User: What chemical problem does this site pose for a binder?

Advisor: It mixes greasy and charged surface. The target, a GIY-YIG domain-containing protein from unclassified Candidatus Omnitrophota, presents leucines, isoleucines, valines and a tyrosine among acidic and basic side chains. A binder has to cover the nonpolar parts without stranding polar groups. All structures and outcomes discussed here are computed, not observed.

User: The target sequence is: MEILLKEEAKYRSYMLFMNINKNLSLRIGKLGELRFNKGKYIYVGSARKGLDNRIQRHLAKNKKLFWHIDYLTIHPRVEVFKVGVSNIEECKLAGFLKRRLDVIPGFGCSDCNCEGHLFRYDREVSLPKGVEILWI

The starting design, a 63-residue minibinder, is: QPLTLANYNFEGKSDEATLIFLKLFLFILKKTMKRNGKATKEQLEEAKKAKRLIKEYKKKVAQ

Here is the predicted structure of the unmutated complex.
């Protein structure tokens, strides 16, 4: 088994802090029609390898729609303005936010028991210690 | 606010976290320069600094 020395700061989870600058309605795969009020949102995701490449893909507007989050990040009214990276497991991050913020039900959580991985917020939210903020 | 490495606190960060930040910083900086139609001197200097540091930190993470 590979020793953890090479994995000590293995950030596998990320948070996308997004601004939606005007009310927006989107048909998002099996979720159907969803309405998003103007405002700020946090999405929690993860990647086993290439976390930076995954985040860069989310920042790009030219991509095929695959995940729920792609429907938002490709849209011209949506802009990612801040990113978090963390060694905290994705669902634990989502759980932390669920206790504090309004969740968008069913969003980004087909592979887990979480209520959702997309959250709306109005005020600065406290983040757990395991999250490093990367300004955009 | 201008995108600059001077605003990032590297103290206490792991080499892997630093490398991830640098790659994202450079990506976003390039996106900003393209969006503006041309790069300022300051942006070009920041890009060169980021590229150098990425090379350094890739070696550190690989060790």
């Amino acid at each position: 088994m590979e020793i953890l020395l090479k994995e000590e700061a293995k950030y596998r989870s990320y948070m996308l802090f997004m601004n939606i600058n005007k009310n927006l309605s989107l048909r998002i795969g099996k979720l159907g029609e969803l309405r998003f009020n103007k405002g700020k949102y946090i999405y929690v995701g993860s990647a086993r390898k290439g976390l930076d490449n995954r985040i860069q893909r989310h920042l790009a507007k030219n991509k095929k729609l695959f995940w729920h989050i792609d429907y938002l990040t490709i849209h011209p009214r949506v802009e990612v303005f801040k990113v978090g990276v963390s060694n905290i497991e994705e669902c634990k991050l989502a759980g932390f936010l669920k206790r504090r913020l309004d969740v968008i039900p069913g969003f980004g959580c087909s592979d887990c028991n979480c209520e959702g991985h997309l959250f709306r917020y109005d005020r600065e939210v406290s983040l757990p210690k395991g999250v490093e903020i990367l300004w955009i | 606010q201008p995108l600059t490495l001077a605003n990032y606190n590297f103290e206490g960060k792991s080499d892997e976290a630093t490398l991830i930040f640098l790659k994202l910083f450079l990506f976003i900086l390039k996106k900003t320069m393209k969006r503006n139609g041309k790069a300022t001197k300051e942006q070009l200097e920041e890009a060169k600094k980021a590229k150098r540091l990425i090379k350094e930190y890739k070696k550190k993470v690989a060790q």

Each variant is compared with its parent, the best design so far. What do the binder replacements K13→R, K23→E and L24→Y do together?

Advisor: Loop residue K13 forms a salt bridge with target E132. On the binder's helix, K23 pairs with target D52 and L24 rests against target I55. The variant is far less likely to bind, by the model, and has no reliable placement. Glutamate may repel D52 and tyrosine may crowd I55, but the effects cannot be separated. The start remains the parent.

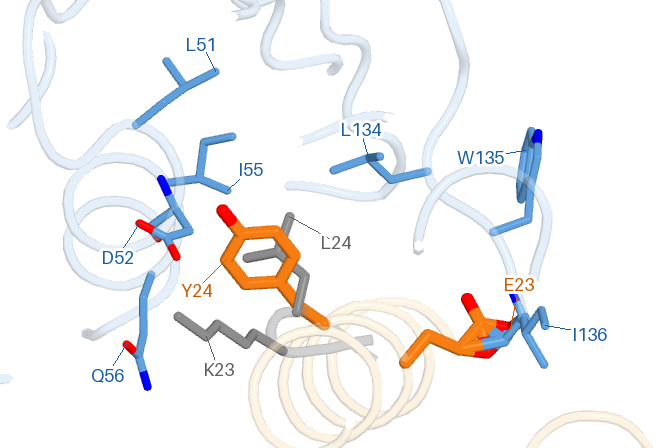
L24→Y and K23→E near target D52, I55 and Q56, with old side chains gray, new ones orange and target residues blue. The close-ups each come from a single predicted structure, whose polar contacts are dashed; the text goes by what most predictions agree on, which may be fewer bonds.

User: What about L22→T, F27→T and N36→D?

Advisor: All are on the helix, where F27 covers target Q56 and L59, while L22 and N36 make no lasting contact. The set is predicted to improve binding and becomes the parent. T27 reaches only Q56, and K23 loses its salt bridge, but the binder's loop gains hydrogen bonds, from K13 to the target's I133 backbone and from S14 to target E132. These may outweigh the losses, though no single replacement can take the credit.

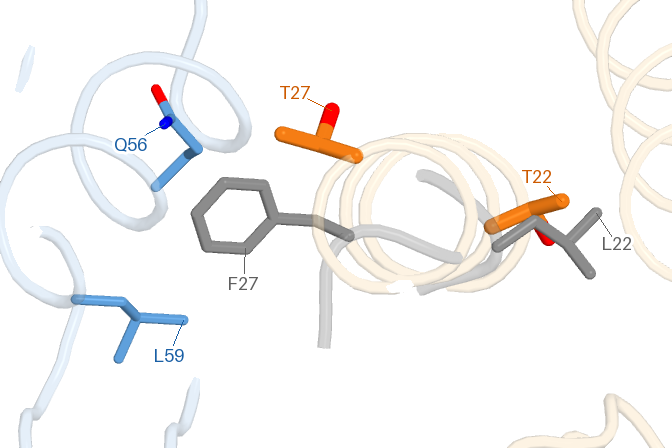
F27→T and L22→T, with target Q56 and L59.

User: And Y8→H, E16→D and F21→M?

Advisor: Y8, in the loop, lies against target L134. Helical E16 touches target K10 and Y11 and hydrogen-bonds to the Y11 backbone, while F21 spans target V85, E132, I133 and L134. This combination is predicted to impair binding and is dropped. The binder shifts: H8 keeps L134, but M21 loses I133, D16 only grazes K10, and several loop hydrogen bonds disappear. Aspartate's shorter reach and the missing phenyl ring may both contribute.

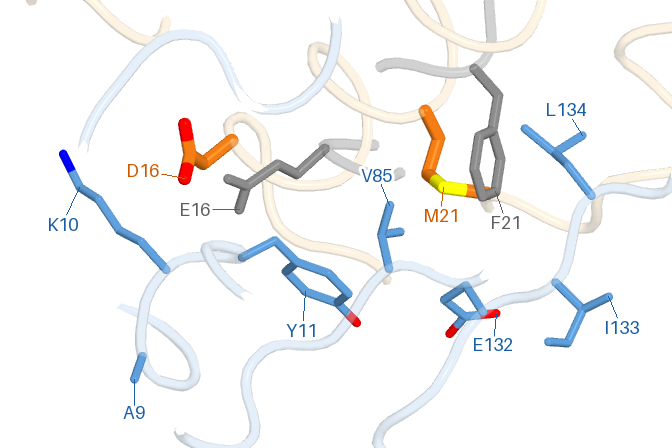
F21→M and E16→D beside target K10, Y11, V85 and L134.

User: How do K23→H and Q63→R fare?

Advisor: K23 leans on target D52, and the backbone of the terminal Q63 hydrogen-bonds to target K6. By the model, binding becomes much less likely, with no dependable arrangement of the chains, so the parent stays. Histidine is shorter than lysine and mostly neutral, which may suit D52 poorly, although R63 could share the blame.

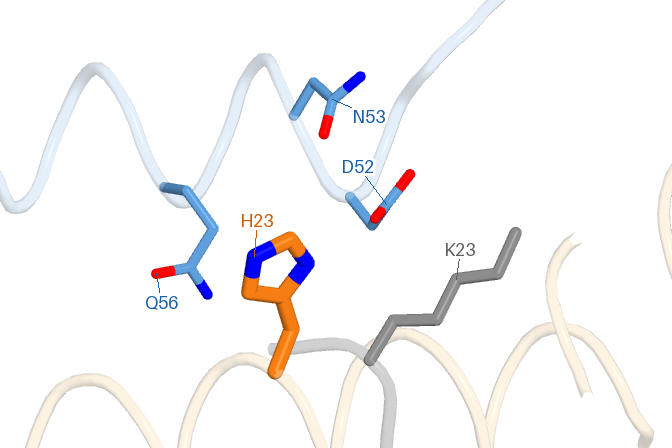
K23→H near target D52, N53 and Q56.

User: What happens with F10→I and K13→P in the loop?

Advisor: F10 just brushes target L134, and K13 hydrogen-bonds to the target's I133 backbone. The pair is predicted to impair binding severely and is discarded. No trustworthy complex emerges. Proline has no hydrogen-bond donor and restricts the backbone, so it may disrupt the loop, but its effect is not separated from that of I10.

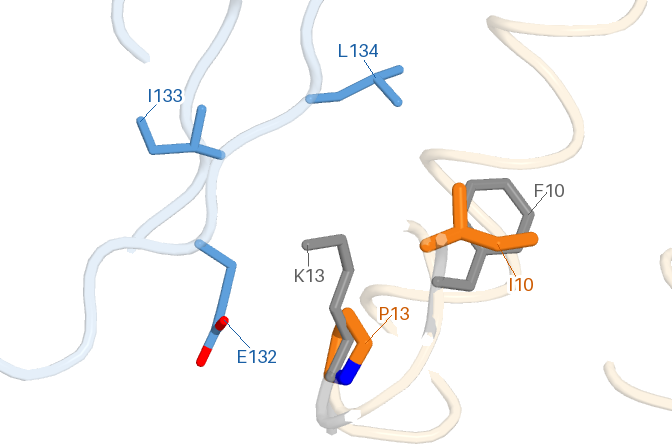
K13→P and F10→I beside target E132, I133 and L134.

User: What does I20→S do alone?

Advisor: I20 sits on the helix among target Y11, L51, D52 and V85. With serine there, the design is far less likely to bind, by the model, and is not kept. Its position on the target becomes uncertain. This particular parent probably relies on packing that a small polar side chain cannot supply.

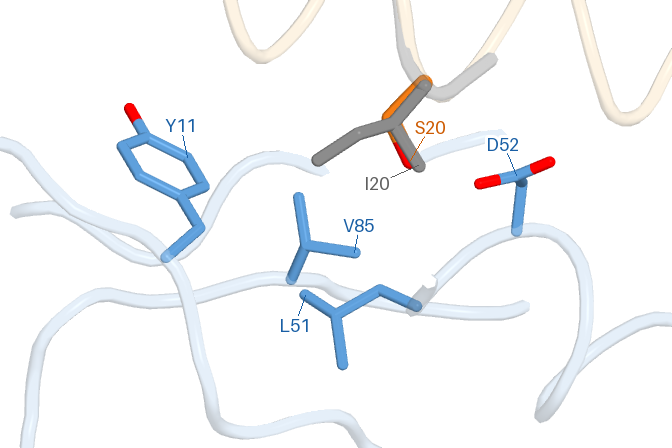
I20→S overlaid on the parent's pose, with target Y11, L51, D52 and V85.

User: And T32→I?

Advisor: T32, farther along the helix, has no persistent contact with the target. The replacement is predicted to impair binding, so the parent stands. I32 makes no lasting contact either. Elsewhere, the binder's K13 and K23 regain salt bridges, while S14 loses its hydrogen bonds to target E132 and I20 leaves target L51. These mixed changes give no clear explanation.

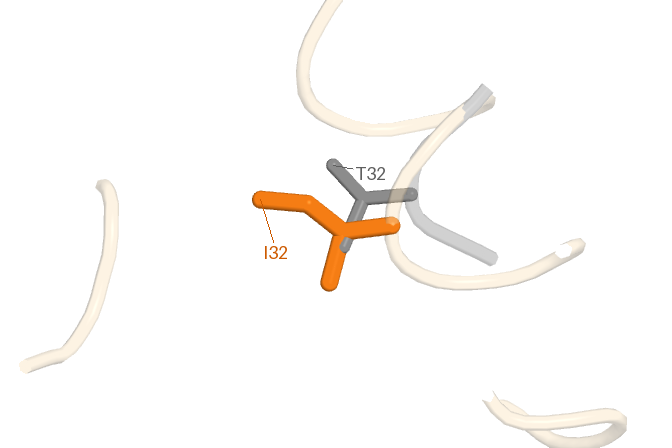
T32→I, with no target residue close enough to be drawn.

User: What about E16→K?

Advisor: E16 lies against target K10 and Y11 and hydrogen-bonds to the Y11 backbone. Reversing its charge makes binding less likely, by the model, and the variant is set aside. It has no well-defined placement. Lysine's side chain cannot accept a hydrogen bond as a carboxylate does, and it may repel K10.

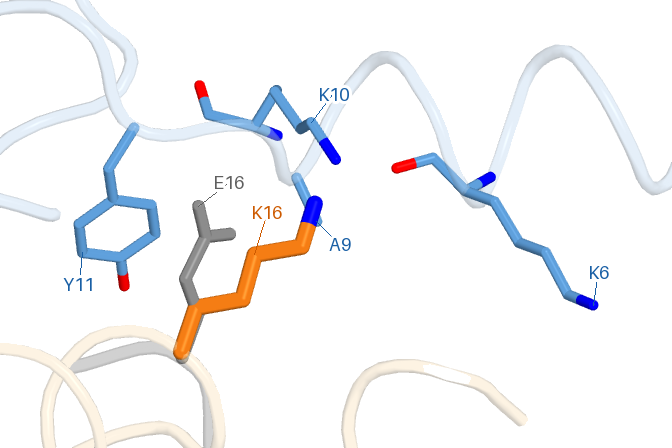
E16→K overlaid on the parent's pose, near target A9, K10 and Y11.

User: How do T27→F and T32→I work together?

Advisor: T27 touches only target Q56, and T32 has no regular partner. Together the replacements are predicted to improve binding, and both enter the parent. F27 again covers target Q56 and L59, while I32 still lacks a stable contact. Binder A17 meets target Y11, L24 reaches target L134, and K23 bridges to target D52.

Since T32→I alone was unfavorable, phenylalanine makes the difference in this background, probably by covering the nonpolar L59. The earlier gain may therefore have come despite F27→T.

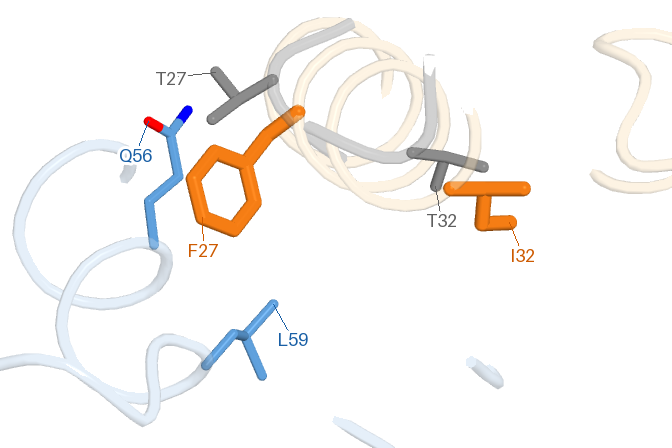
T27→F and T32→I, with target Q56 and L59.

User: What is the effect of K23→L?

Advisor: K23 lies against target D52 and forms a salt bridge with it. Leucine is predicted to impair binding greatly, so lysine stays. The model cannot settle on a bound arrangement. This isolated replacement suggests that a hydrocarbon side chain is a poor substitute for a positive, flexible one beside the aspartate.

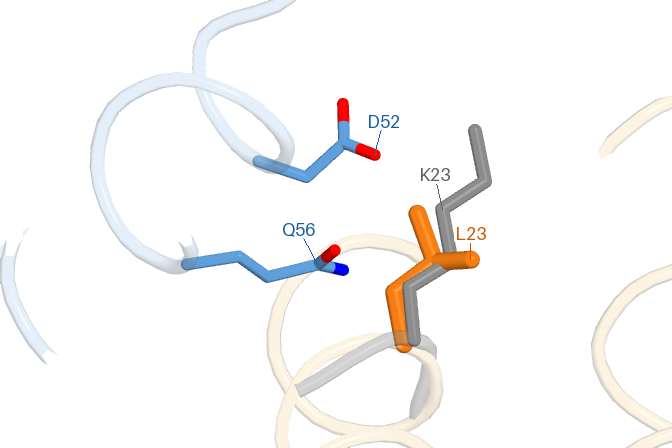
K23→L overlaid on the parent's pose, with target D52 and Q56.

User: And I20→E with F27→H?

Advisor: I20 contacts target Y11 and D52, and F27 covers target Q56 and L59. This variant is much less likely to bind, by the model, and is rejected. No credible pose is found. Glutamate would put a negative charge near D52, and histidine would offer L59 a more polar ring. Either could be responsible.

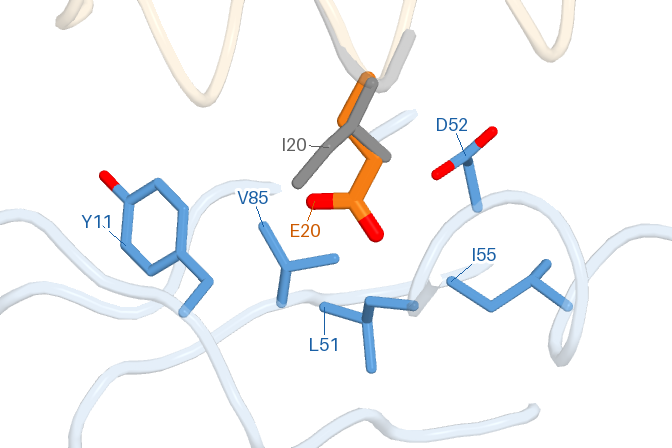
I20→E overlaid on the parent's pose, among target Y11, L51, D52 and V85.

User: What about F10→H, K13→T and K23→I?

Advisor: F10 skims target L134. K13 pairs with target E132 and hydrogen-bonds to the I133 backbone, while K23 pairs with target D52. A large loss of binding is predicted, leaving the parent unchanged. The binder has no convincing placement. Removing both lysines takes positive partners from both acids, and the earlier K23→L result suggests that the loss at 23 could be enough.

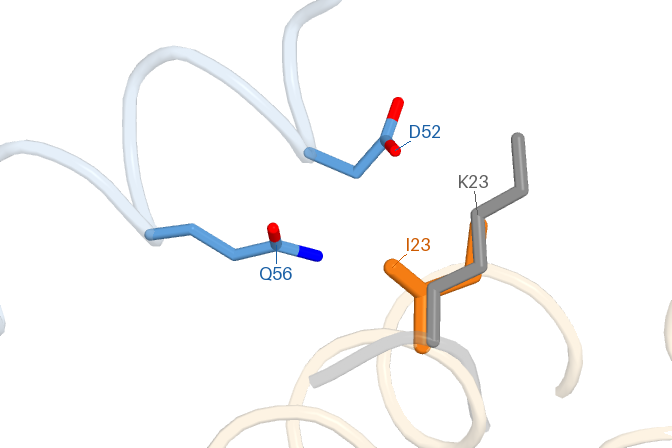
K23→I overlaid on the parent's pose, near target D52 and Q56.

User: How does E16→K fare on the present parent?

Advisor: E16 now touches target K10 and Y11 and hydrogen-bonds to the backbone of each. The replacement is predicted to impair binding sharply and is not carried forward. Again the pose is unresolved. The larger penalty may reflect this parent's greater reliance on the carboxylate to hold that target loop.

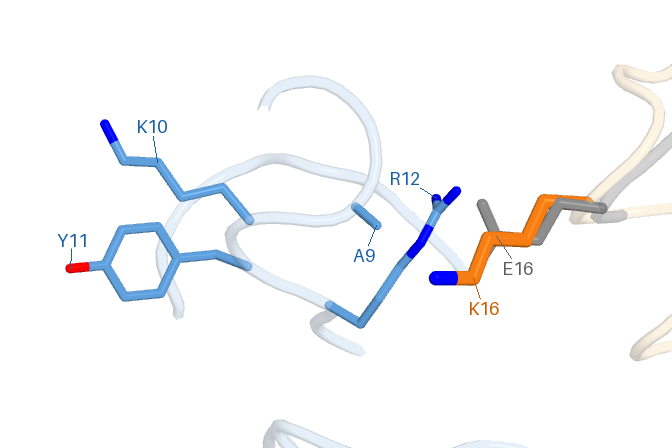
E16→K beside target A9, K10, Y11 and R12.

User: And I20→S on the present parent?

Advisor: I20 here touches target Y11 and D52, having lost L51 and V85. The variant is more likely to bind, by the model, and becomes the parent. S20 hydrogen-bonds to D52, and the binder shifts: F21 reaches target Y11, Y8 meets target E132, and I28 meets target L134. E16 leaves target K10, and some loop hydrogen bonds go.

The same replacement was very damaging before F27 and I32 were in place. Plausibly, isoleucine now contributes less packing, and F27 steadies the helix while it resettles.

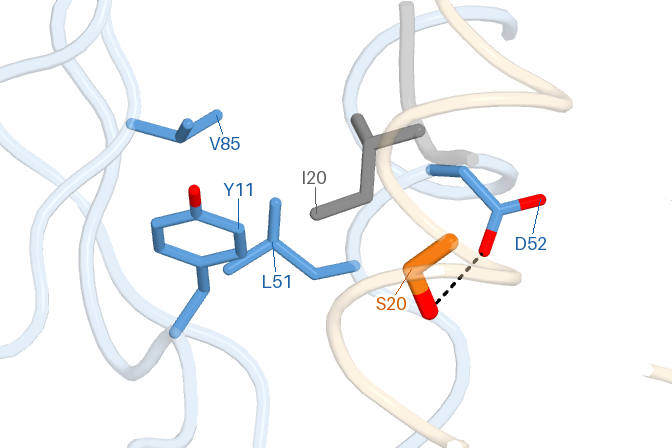
I20→S near target Y11, L51, D52 and V85.

User: What does N7→Q do?

Advisor: N7 is a loop residue with no consistent target contact. Lengthening it is predicted to improve binding, and Q7 joins the parent. It has no consistent contact either, but K13 now hydrogen-bonds to the target's E8 backbone and touches A9. F21 gains target E132, while L24 loses target L134. The loop may rearrange, though the contacts do not show why.

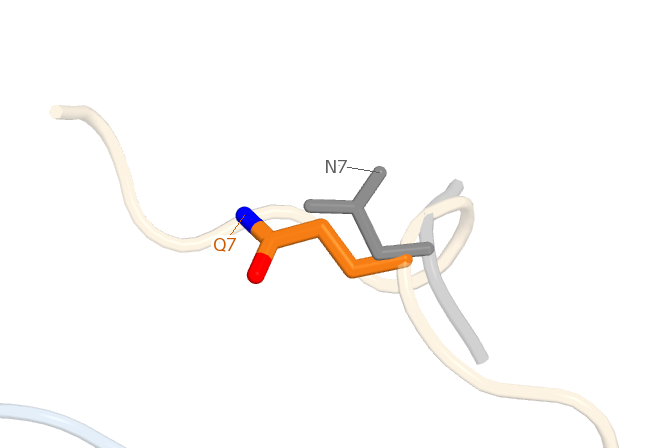
N7→Q, with no target residue near enough to be drawn.

User: And L24→K?

Advisor: L24 nestles against target D52 and I55. Lysine makes binding far less likely, by the model, so leucine is retained. The complex has no reliable geometry. Although D52 might welcome a positive charge, burying one beside I55 probably costs more than it returns.

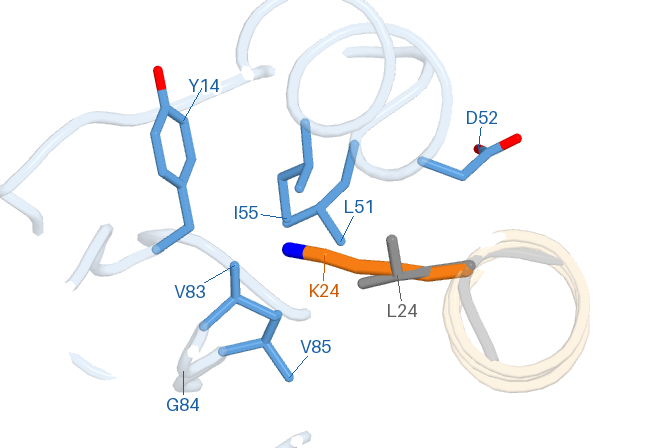
L24→K overlaid on the parent's pose, near target L51, D52, I55 and V83.

User: Which design comes out best overall?

Advisor: The one carrying N7→Q, I20→S, L22→T, T32→I and N36→D. It is far more likely to bind than the start, by the model, and its interface is predicted with confidence.

Its sequence is: QPLTLAQYNFEGKSDEATLSFTKLFLFILKKIMKRDGKATKEQLEEAKKAKRLIKEYKKKVAQ

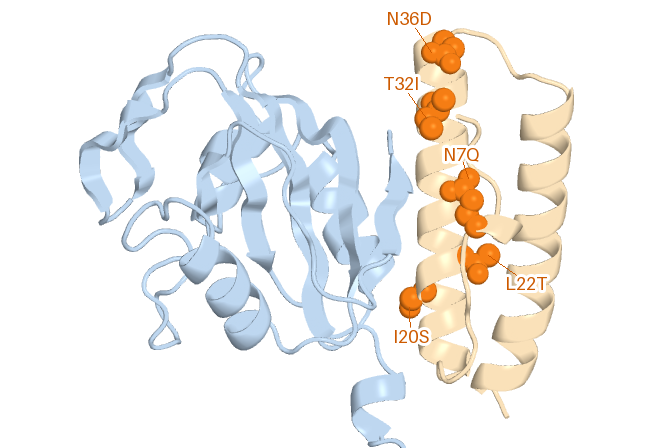
The whole final complex, with the target pale blue, the binder pale orange and side chains that differ from the start as orange spheres.

User: So what does this target want from a binder?

Advisor: The predictions favor a helix with a largely hydrophobic face. Binder F21 spans target Y11, V85, E132 and L134, L24 covers I55, and F27 covers Q56 and L59. Binder F25, I28, K31 and I32 extend the contact over target L134 and I136, and R35 hydrogen-bonds to the I136 backbone. In the binder's loop, Y8 lies along target E132 to L134, while K13 and S14 hydrogen-bond to the backbone at target E8 and A9.

They also favor lysine at binder position 23 beside target D52, although the final pose shows contact without a salt bridge. Position 20 depends on context: serine helps only in the later background and keeps no steady contact in the final design. The predictions argue against leucine at 23, lysine at 24, and lysine at 16, at least while E16 engages the target's K10 and Y11. Every variant replacing K13 also fares badly, but always alongside other replacements, so its individual role remains uncertain.